# Shaping a minibinder against an acyl carrier protein

Our target was an acyl carrier protein from Azospirillum: MDKSMERENVSTLLLEVMQSVFFDPGITIDDETVAEDVNGWDSLSHVRLLLAIEKKFSITIGPLEADRLKNVGELIDLIQKKMAG

We started from this 92-residue minibinder: SLRKEVLKILAKPVFRFIKEKGKDFYEELKEEFGLEDDGYERVIGYMLYFNYRKLKKVFSKDEIREIYFEKLEEFDEDEKKELKKIVERIAQ

Modelled complex:
Amino acid sequence: MDKSMERENVSTLLLEVMQSVFFDPGITIDDETVAEDVNGWDSLSHVRLLLAIEKKFSITIGPLEADRLKNVGELIDLIQKKMAG
Amino acid sequence: SLRKEVLKILAKPVFRFIKEKGKDFYEELKEEFGLEDDGYERVIGYMLYFNYRKLKKVFSKDEIREIYFEKLEEFDEDEKKELKKIVERIAQ
């Protein structure tokens, strides 16, 4: 339990990463958030976001894993899973 | 067909960026995030798969893959071989 991060904590840190990557401290997210909901989320910032997440959480996200995610909720779940393993 | 021509137009910007600026973009990210030497495929993969998902809202997997493979012919042999691995894995 202490070795895995709580989902709420993952969500909070992910939001901080997103606000930094997209240069927008006003961003908010929920599990249903998709790229189209976030200003500045395009193919270039997508790459930066994924790399920033990898660095923040000390995980590796493959391109196929990233491609399969439907929304931010699934991204949070993937981060949490990767941190536990 | 008109459908194929629209798809070619929509796919062109990402492939133009990869050809003209892809290595510079990768080198910037490699320095910023400490990527390993084989990180180019990952960076380009993220970009192409993101673009694929946008196109998939209107076009089929087969239509998109066909155009992506056609675009690869515009690259030199070494880069074409590397990019082909990425395109072959789309929607697997």
């Amino acid at each position: 339990m202490d070795k895995s991060m709580e989902r709420e904590n993952v969500s909070t840190l992910l939001l901080e990463v997103m606000q930094s990557v997209f240069f927008d401290p006003g961003i908010t997210i929920d599990d249903e958030t998709v790229a189209e909901d976030v200003n500045g989320w395009d193919s270039l910032s997508h790459v930066r976001l994924l790399l920033a997440i990898e660095k923040k959480f000390s995980i590796t996200i493959g391109p196929l894993e990233a491609d399969r995610l439907k929304n931010v909720g699934e991204l949070i779940d993937l981060i949490q899973k990767k941190m536990a393993g | 067909s008109l459908r194929k021509e629209v798809l070619k137009i929509l796919a062109k910007p990402v492939f133009r960026f990869i050809k003209e600026k892809g290595k510079d973009f990768y080198e910037e990210l490699k320095e910023e995030f400490g990527l390993e030497d084989d990180g180019y495929e990952r960076v380009i993969g993220y970009m192409l798969y993101f673009n694929y998902r946008k196109l998939k809202k209107v076009f089929s997997k087969d239509e998109i893959r066909e155009i992506y493979f056609e675009k690869l012919e515009e690259f030199d042999e070494d880069e074409k071989k590397e990019l082909k691995k990425i395109v072959e894995r789309i929607a697997q």

The site was mostly helical. Target L44, V47 and L51 formed a hydrophobic strip flanked by R48 and E54, with P63, L64 and D67 nearby. The binder met it mainly with two helices: the first lay along target L44 to K55, while the second reached from the E54 and P63 region to the patch around target W41.

Every structure and every effect on binding here was inferred by computation, not observed. Mutations always refer to the binder, and each mutant was built on the running best and compared with it.

## 1. F25L, L35I, M47I, F50Y

This mutant ranked lower than the starting design. Binder L25 no longer reached target V47, and I47 let go of target L44, while loop residue I35 stayed on target L51. Y50 gained a hydrogen bond to the target W41 backbone but left A35. Thinner hydrophobic coverage may have been the cost, though no one mutation could be blamed.

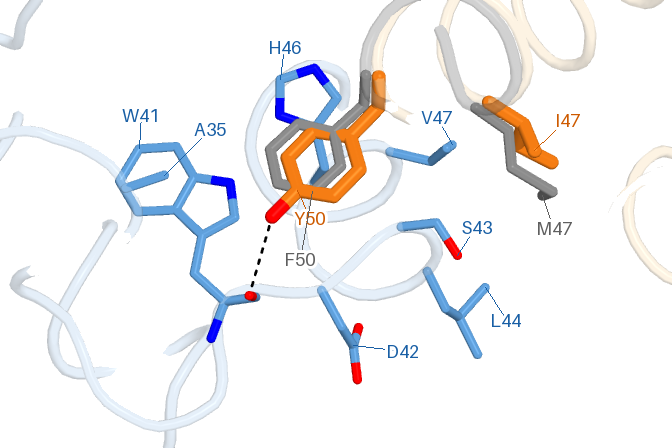
F50Y and M47I near target W41, L44 and V47, with old side chains gray, new ones orange and target residues blue. Throughout, dashed lines are the polar contacts of just the one model drawn; the text counts only contacts that most of the models share.

## 2. L29M, R42A, R53K, Q92L

Predicted affinity fell sharply. On the second helix, alanine at 42 gave up the salt bridge to target E54 and rested against P63. Binder M29 added target V47, K53 hydrogen-bonded to the backbone of target D67 and L69, and L92 kept its backbone bond to target R68. The missing charge pair was a plausible culprit.

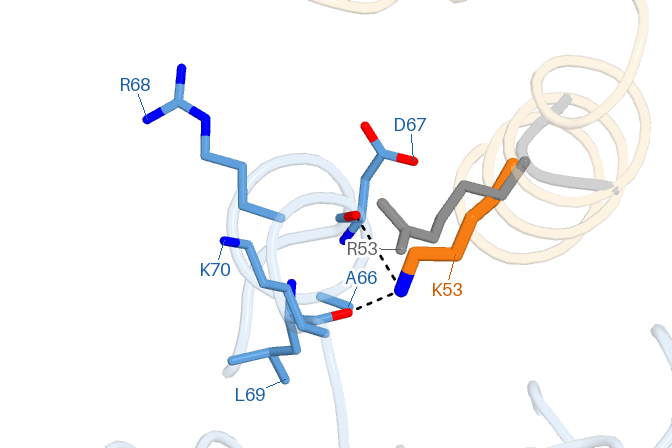
R53K beside target D67, R68 and L69.

## 3. R42L

This single mutation was computed to be strongly unfavorable. Leucine touched target P63 but could not pair with E54, and the binder also lost contacts from M47 to target V47 and from Y49 to target L64. A hydrophobic contact apparently made a poor substitute for a positive charge beside that glutamate.

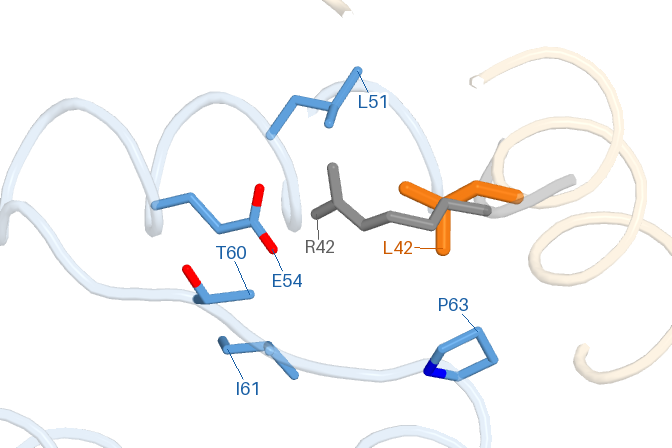
R42L near target E54 and P63.

## 4. L35F, Y49N, F50W, R89K

The mutant ranked lower. The larger binder side chains F35 and W50 found no new partners. Meanwhile, the small, polar N49 kept target D67 but left P63 and L64, which may have mattered on that nonpolar surface. Position 89, on the fourth helix, only grazed target L64 before and after.

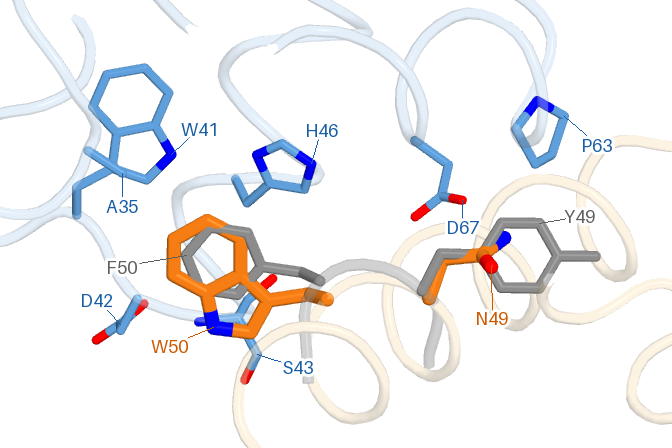
F50W and Y49N with target W41, H46, P63 and D67.

## 5. E32Q, L35W, F50Y, R53Y

Predicted affinity fell. Neutral Q32 lost the first helix's salt bridge from that position to target R48, and Y53 left target D67 to hydrogen-bond with E36. Binder W35 stayed on target L51, and Y50 added a bond to the target W41 backbone. Those new hydrogen bonds did not appear to repay the losses.

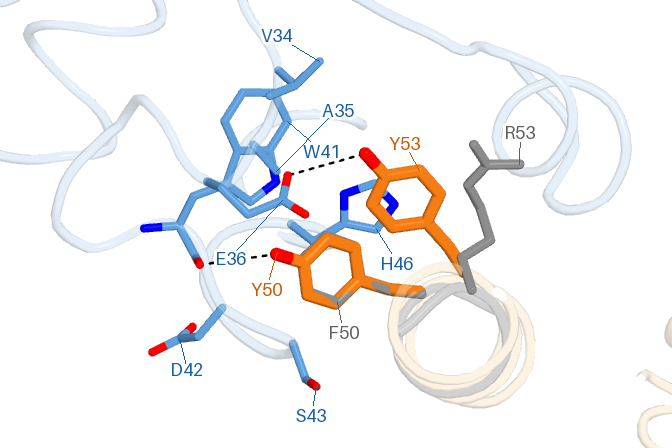
F50Y and R53Y near target A35, E36 and W41.

## 6. L29F

This mutant ranked far lower. The ring kept target R48 and L51 and added V47, but binder E28 lost its salt bridge to target R48, and binder M47 lost target L44. Extra bulk in the first helix may have displaced its neighbors, so a residue could gain a contact while the interface suffered.

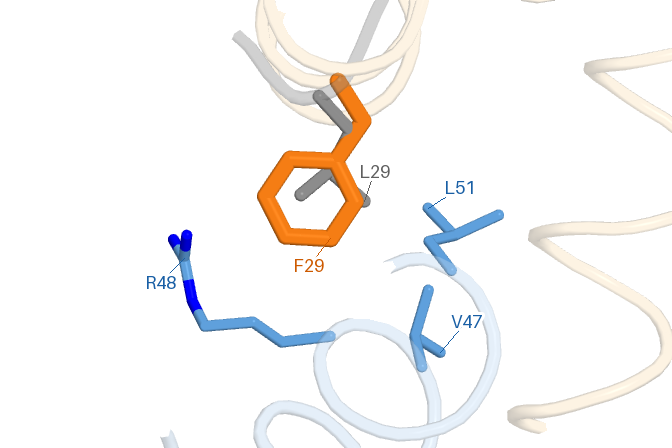
L29F against target V47, R48 and L51.

## 7. Y46G

Predicted affinity was essentially unchanged. The tyrosine, on the second helix, had lain against target V47, L50 and P63 and hydrogen-bonded to E54 and the I61 backbone. Glycine merely brushed the target. Binder M47 picked up target S43 while F25 lost target V47, but the contacts did not explain why so large a deletion was tolerated.

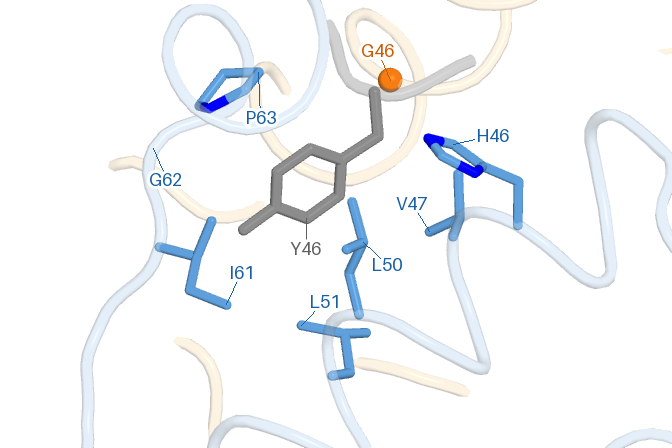
Y46G near target V47, L50, I61 and P63.

## 8. K56R

The ranking held about level. Neither lysine nor arginine at this second-helix position made lasting contact with the target, and the swap preserved the charge. The starting design remained the running best.

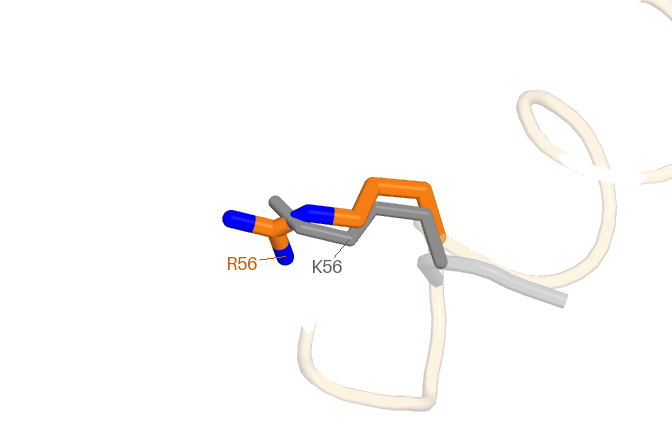
K56R, with no target residue close enough to draw.

## 9. R42L, V43M, G45Y, R53V

This combination was computed to be unfavorable. Binder L42 again lacked the bridge to target E54, Y46 lost its hydrogen bond to that glutamate, and V53 left the target. M43 stayed on target V47, while Y45 reached target P63 and hydrogen-bonded to D67. The drop was milder than with R42L alone, suggesting that the other mutations together offered some compensation.

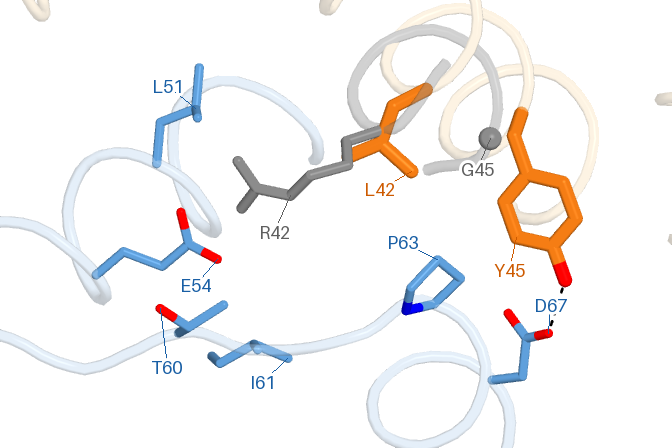
R42L and G45Y near target E54, P63 and D67.

## 10. F50L

Predicted affinity dropped steeply. The phenylalanine on the second helix had spanned target A35, W41, D42, S43 and H46, whereas leucine reached only S43 and H46. The bridge from binder K57 to target E36 and the contact from M47 to target L44 also disappeared. Hydrophobicity alone seemed insufficient, probably because this patch suited a broad, flat ring.

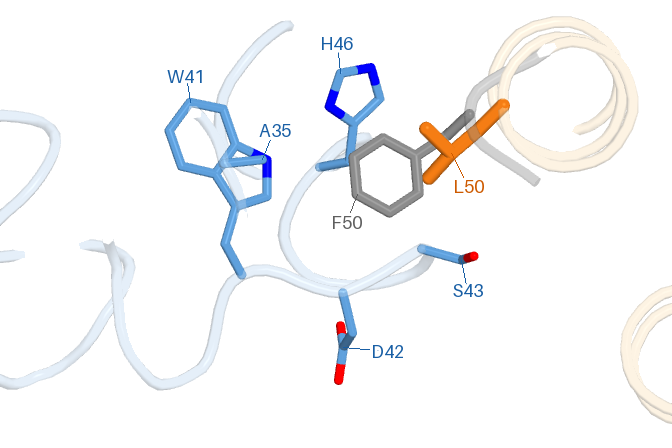
F50L with target A35, W41, D42, S43 and H46.

## 11. K57H

The mutation was computed to be roughly neutral and was not kept. Histidine replaced the salt bridge to target E36 with a hydrogen bond, so a polar partner seemed sufficient at this end of the second helix.

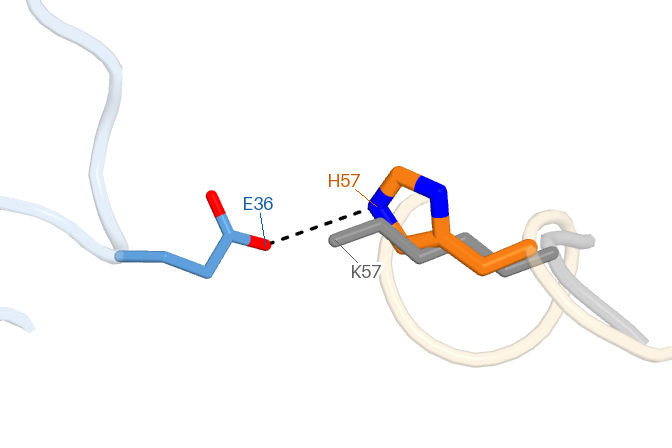
K57H beside target E36.

## 12. Y46N

This mutant ranked lower. Asparagine retained only target L50 and made neither of the tyrosine's hydrogen bonds. Since glycine had been tolerated, lost contacts could not be the whole explanation. An unpaired amide beside a hydrophobic surface may have cost more than an empty space.

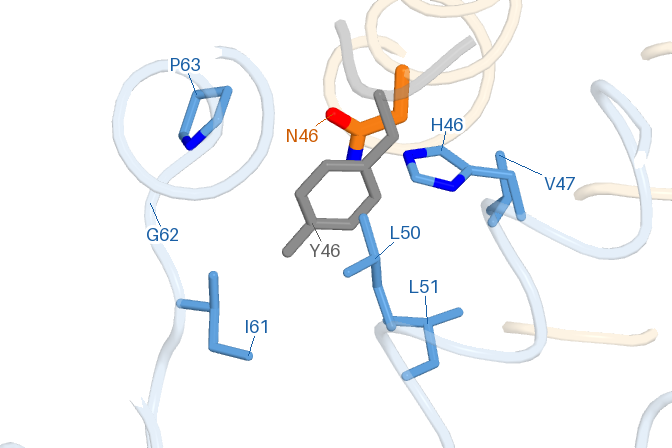
Y46N near target V47, L50 and I61.

## 13. F17L, Y46K, F50L, R53Q

The set was computed to be highly unfavorable. Binder K46 bridged to target E54 and kept the bond to the I61 backbone, while L17 held target L44. But L50 touched only target H46, Q53 lost the bond to the target D67 backbone, and the K57 bridge to target E36 broke. F50L had caused a similar fall alone, so the other mutations could not be judged.

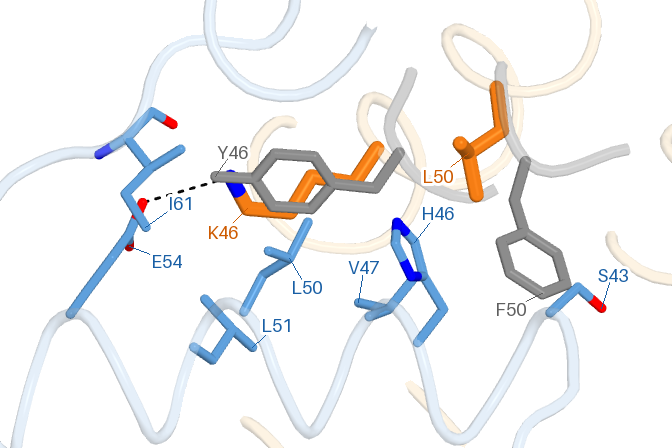
Y46K and F50L near target H46, V47 and E54.

## 14. N51H

Predicted affinity rose, and this mutant became the running best. Neither side chain at this second-helix position touched the target consistently. Elsewhere, binder R53 formed a salt bridge with target D67 and Y46 gained target L51, although M47 lost target V47. The benefit was presumably indirect, perhaps a small shift in how the helix sat.

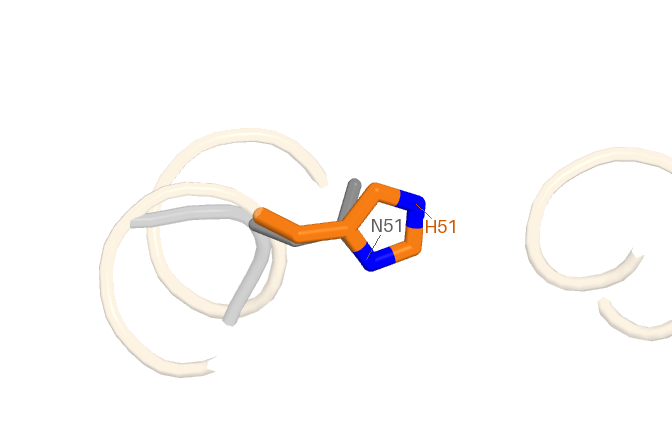
N51H, with no target residue near enough to show.

## 15. E32N, F33M, M47I, F50Y

This mutant ranked below the N51H design. Binder N32 lost the bridge to target R48, M33 no longer reached target K55, and I47 only skimmed the hydrophobic strip. Y50 again traded target A35 for a bond to the W41 backbone. With both helices losing contacts, the cause could not be narrowed down.

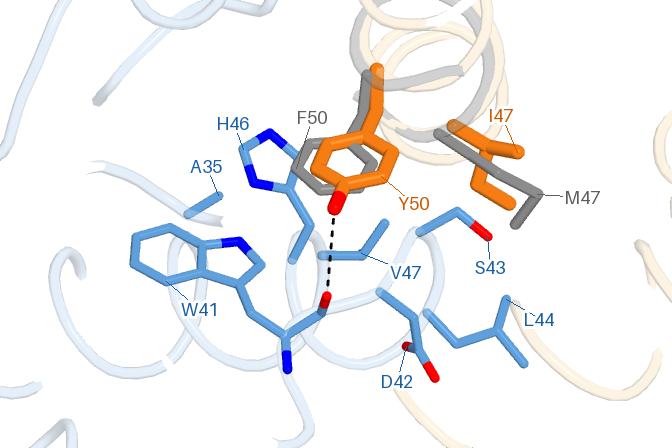
F50Y and M47I near target W41, L44 and V47.

## 16. Y46G

With N51H in place, this mutation was computed to be unfavorable. It removed the tyrosine's hydrogen bonds and hydrophobic contacts, which now included target L51. Binder R42 also left target P63 and F25 left target V47, though M47 gained target S43 and V47. The tyrosine may have contributed more here than in the starting design, where its removal had been neutral.

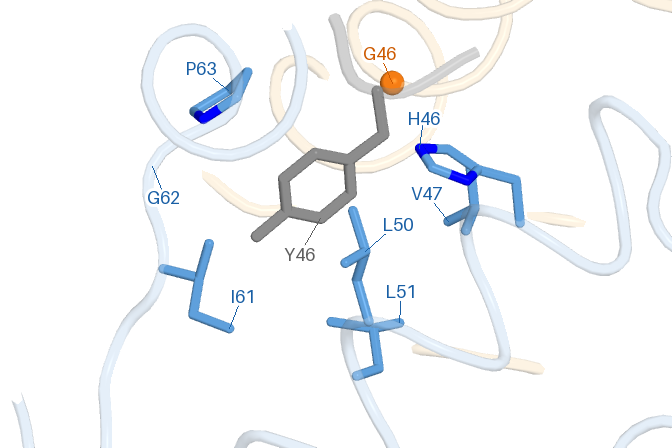
Y46G near target V47, L50, L51 and P63.

## 17. R42K, G45S, Y46G, Y49L

The mutant ranked higher and became the running best, carrying these mutations along with N51H. Binder K42 preserved the bridge to target E54 and the contact with P63, S45 settled against target P63, and L49 kept target P63, L64 and D67. Binder F33 gained target R48, and M47 gained target S43 and V47, while F25 lost target V47.

Y46G alone had lowered the ranking of the same parent, so its companions apparently more than offset it. Smaller side chains at 46 and 49 may have let the helix seat differently, but no single mutation could take the credit.

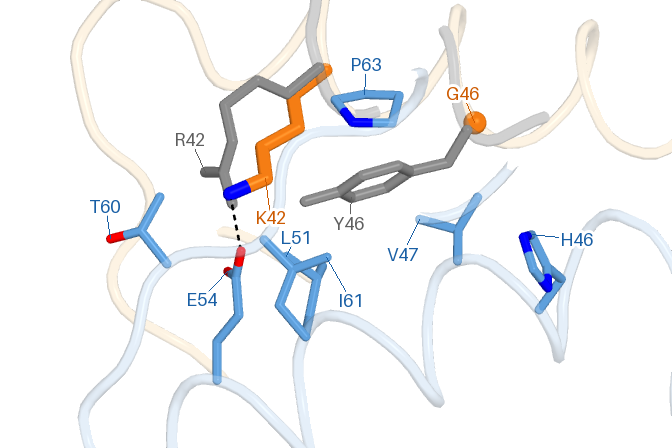
Y46G and R42K near target V47, E54 and P63.

## 18. F17L, L35W, F50R, R53N

Predicted affinity fell sharply. The complex could not be modelled reliably, so the new contacts were unknown. The mutations put a charge where binder F50 had covered the target W41 patch, removed the partner of target D67, and altered the residues facing target L44 and L51. Any of these could have contributed.

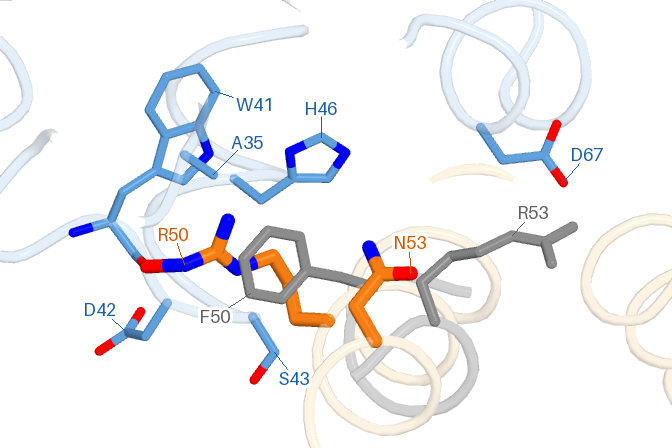
F50R and R53N near target W41, H46 and D67.

## 19. F17L, F33N, L49K, F50I

This mutant ranked far lower, and its placement on the target was too uncertain to read. Binder F33 had covered target R48, L51, A52 and K55, and L49 had lain against target P63 and L64. Making both polar, while also removing the rings at 17 and 50, probably stripped away too much hydrophobic surface.

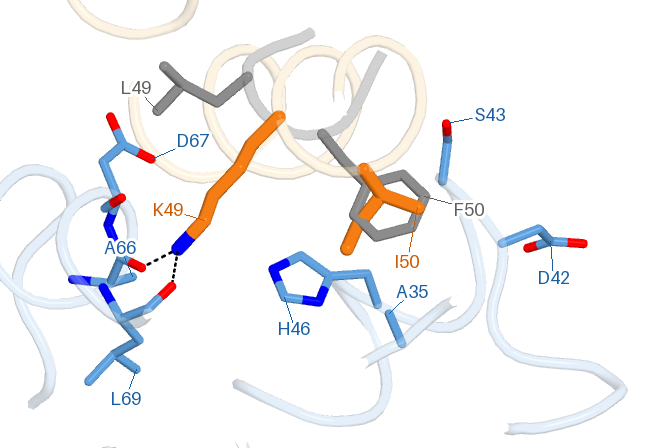
F50I and L49K near target S43, H46 and D67.

## The resulting design and the target's preferences

The best design was mutant 17, which carried R42K, G45S, Y46G, Y49L and N51H. It ranked higher than the start and had a confidently predicted interface.

Its sequence was: SLRKEVLKILAKPVFRFIKEKGKDFYEELKEEFGLEDDGYEKVISGMLLFHYRKLKKVFSKDEIREIYFEKLEEFDEDEKKELKKIVERIAQ

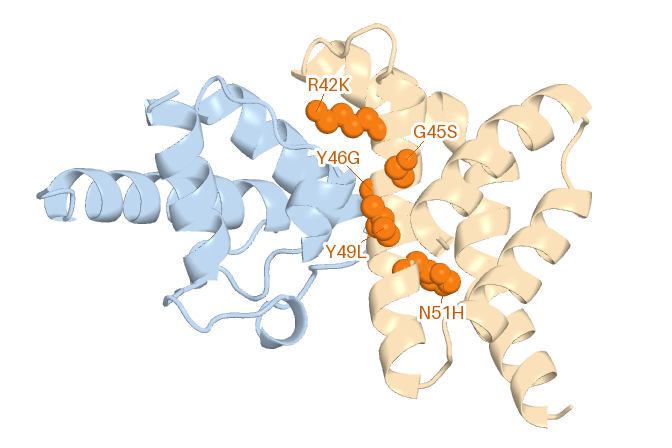
The final complex, with the target pale blue, the binder pale orange and the side chains that differ from the start as orange spheres.

The predictions most clearly favored phenylalanine at binder position 50, over the target W41 patch, and a positive side chain at 42, facing target E54. Tyrosine and tryptophan at 50 appeared only in lower-ranked combinations, so their own effects remained unresolved.

The favored design covered target L44, V47 and L51 with hydrophobic binder residues F17, F25, L29, F33, L35, V43 and M47, and target P63 and L64 with L49. Around them, binder E28 and E32 paired with target R48, and R53 with target D67, though these bridges were never tested by isolated mutations at those positions. Lysine or histidine at 57 served target E36 about equally.

Context mattered too: histidine at 51 was favored without steady target contact, and the value of glycine at 46 depended on the surrounding mutations. Above all, the predictions favored keeping the ring at 50 and the charge at 42, and avoiding a bulky aromatic at 29 or asparagine at 46.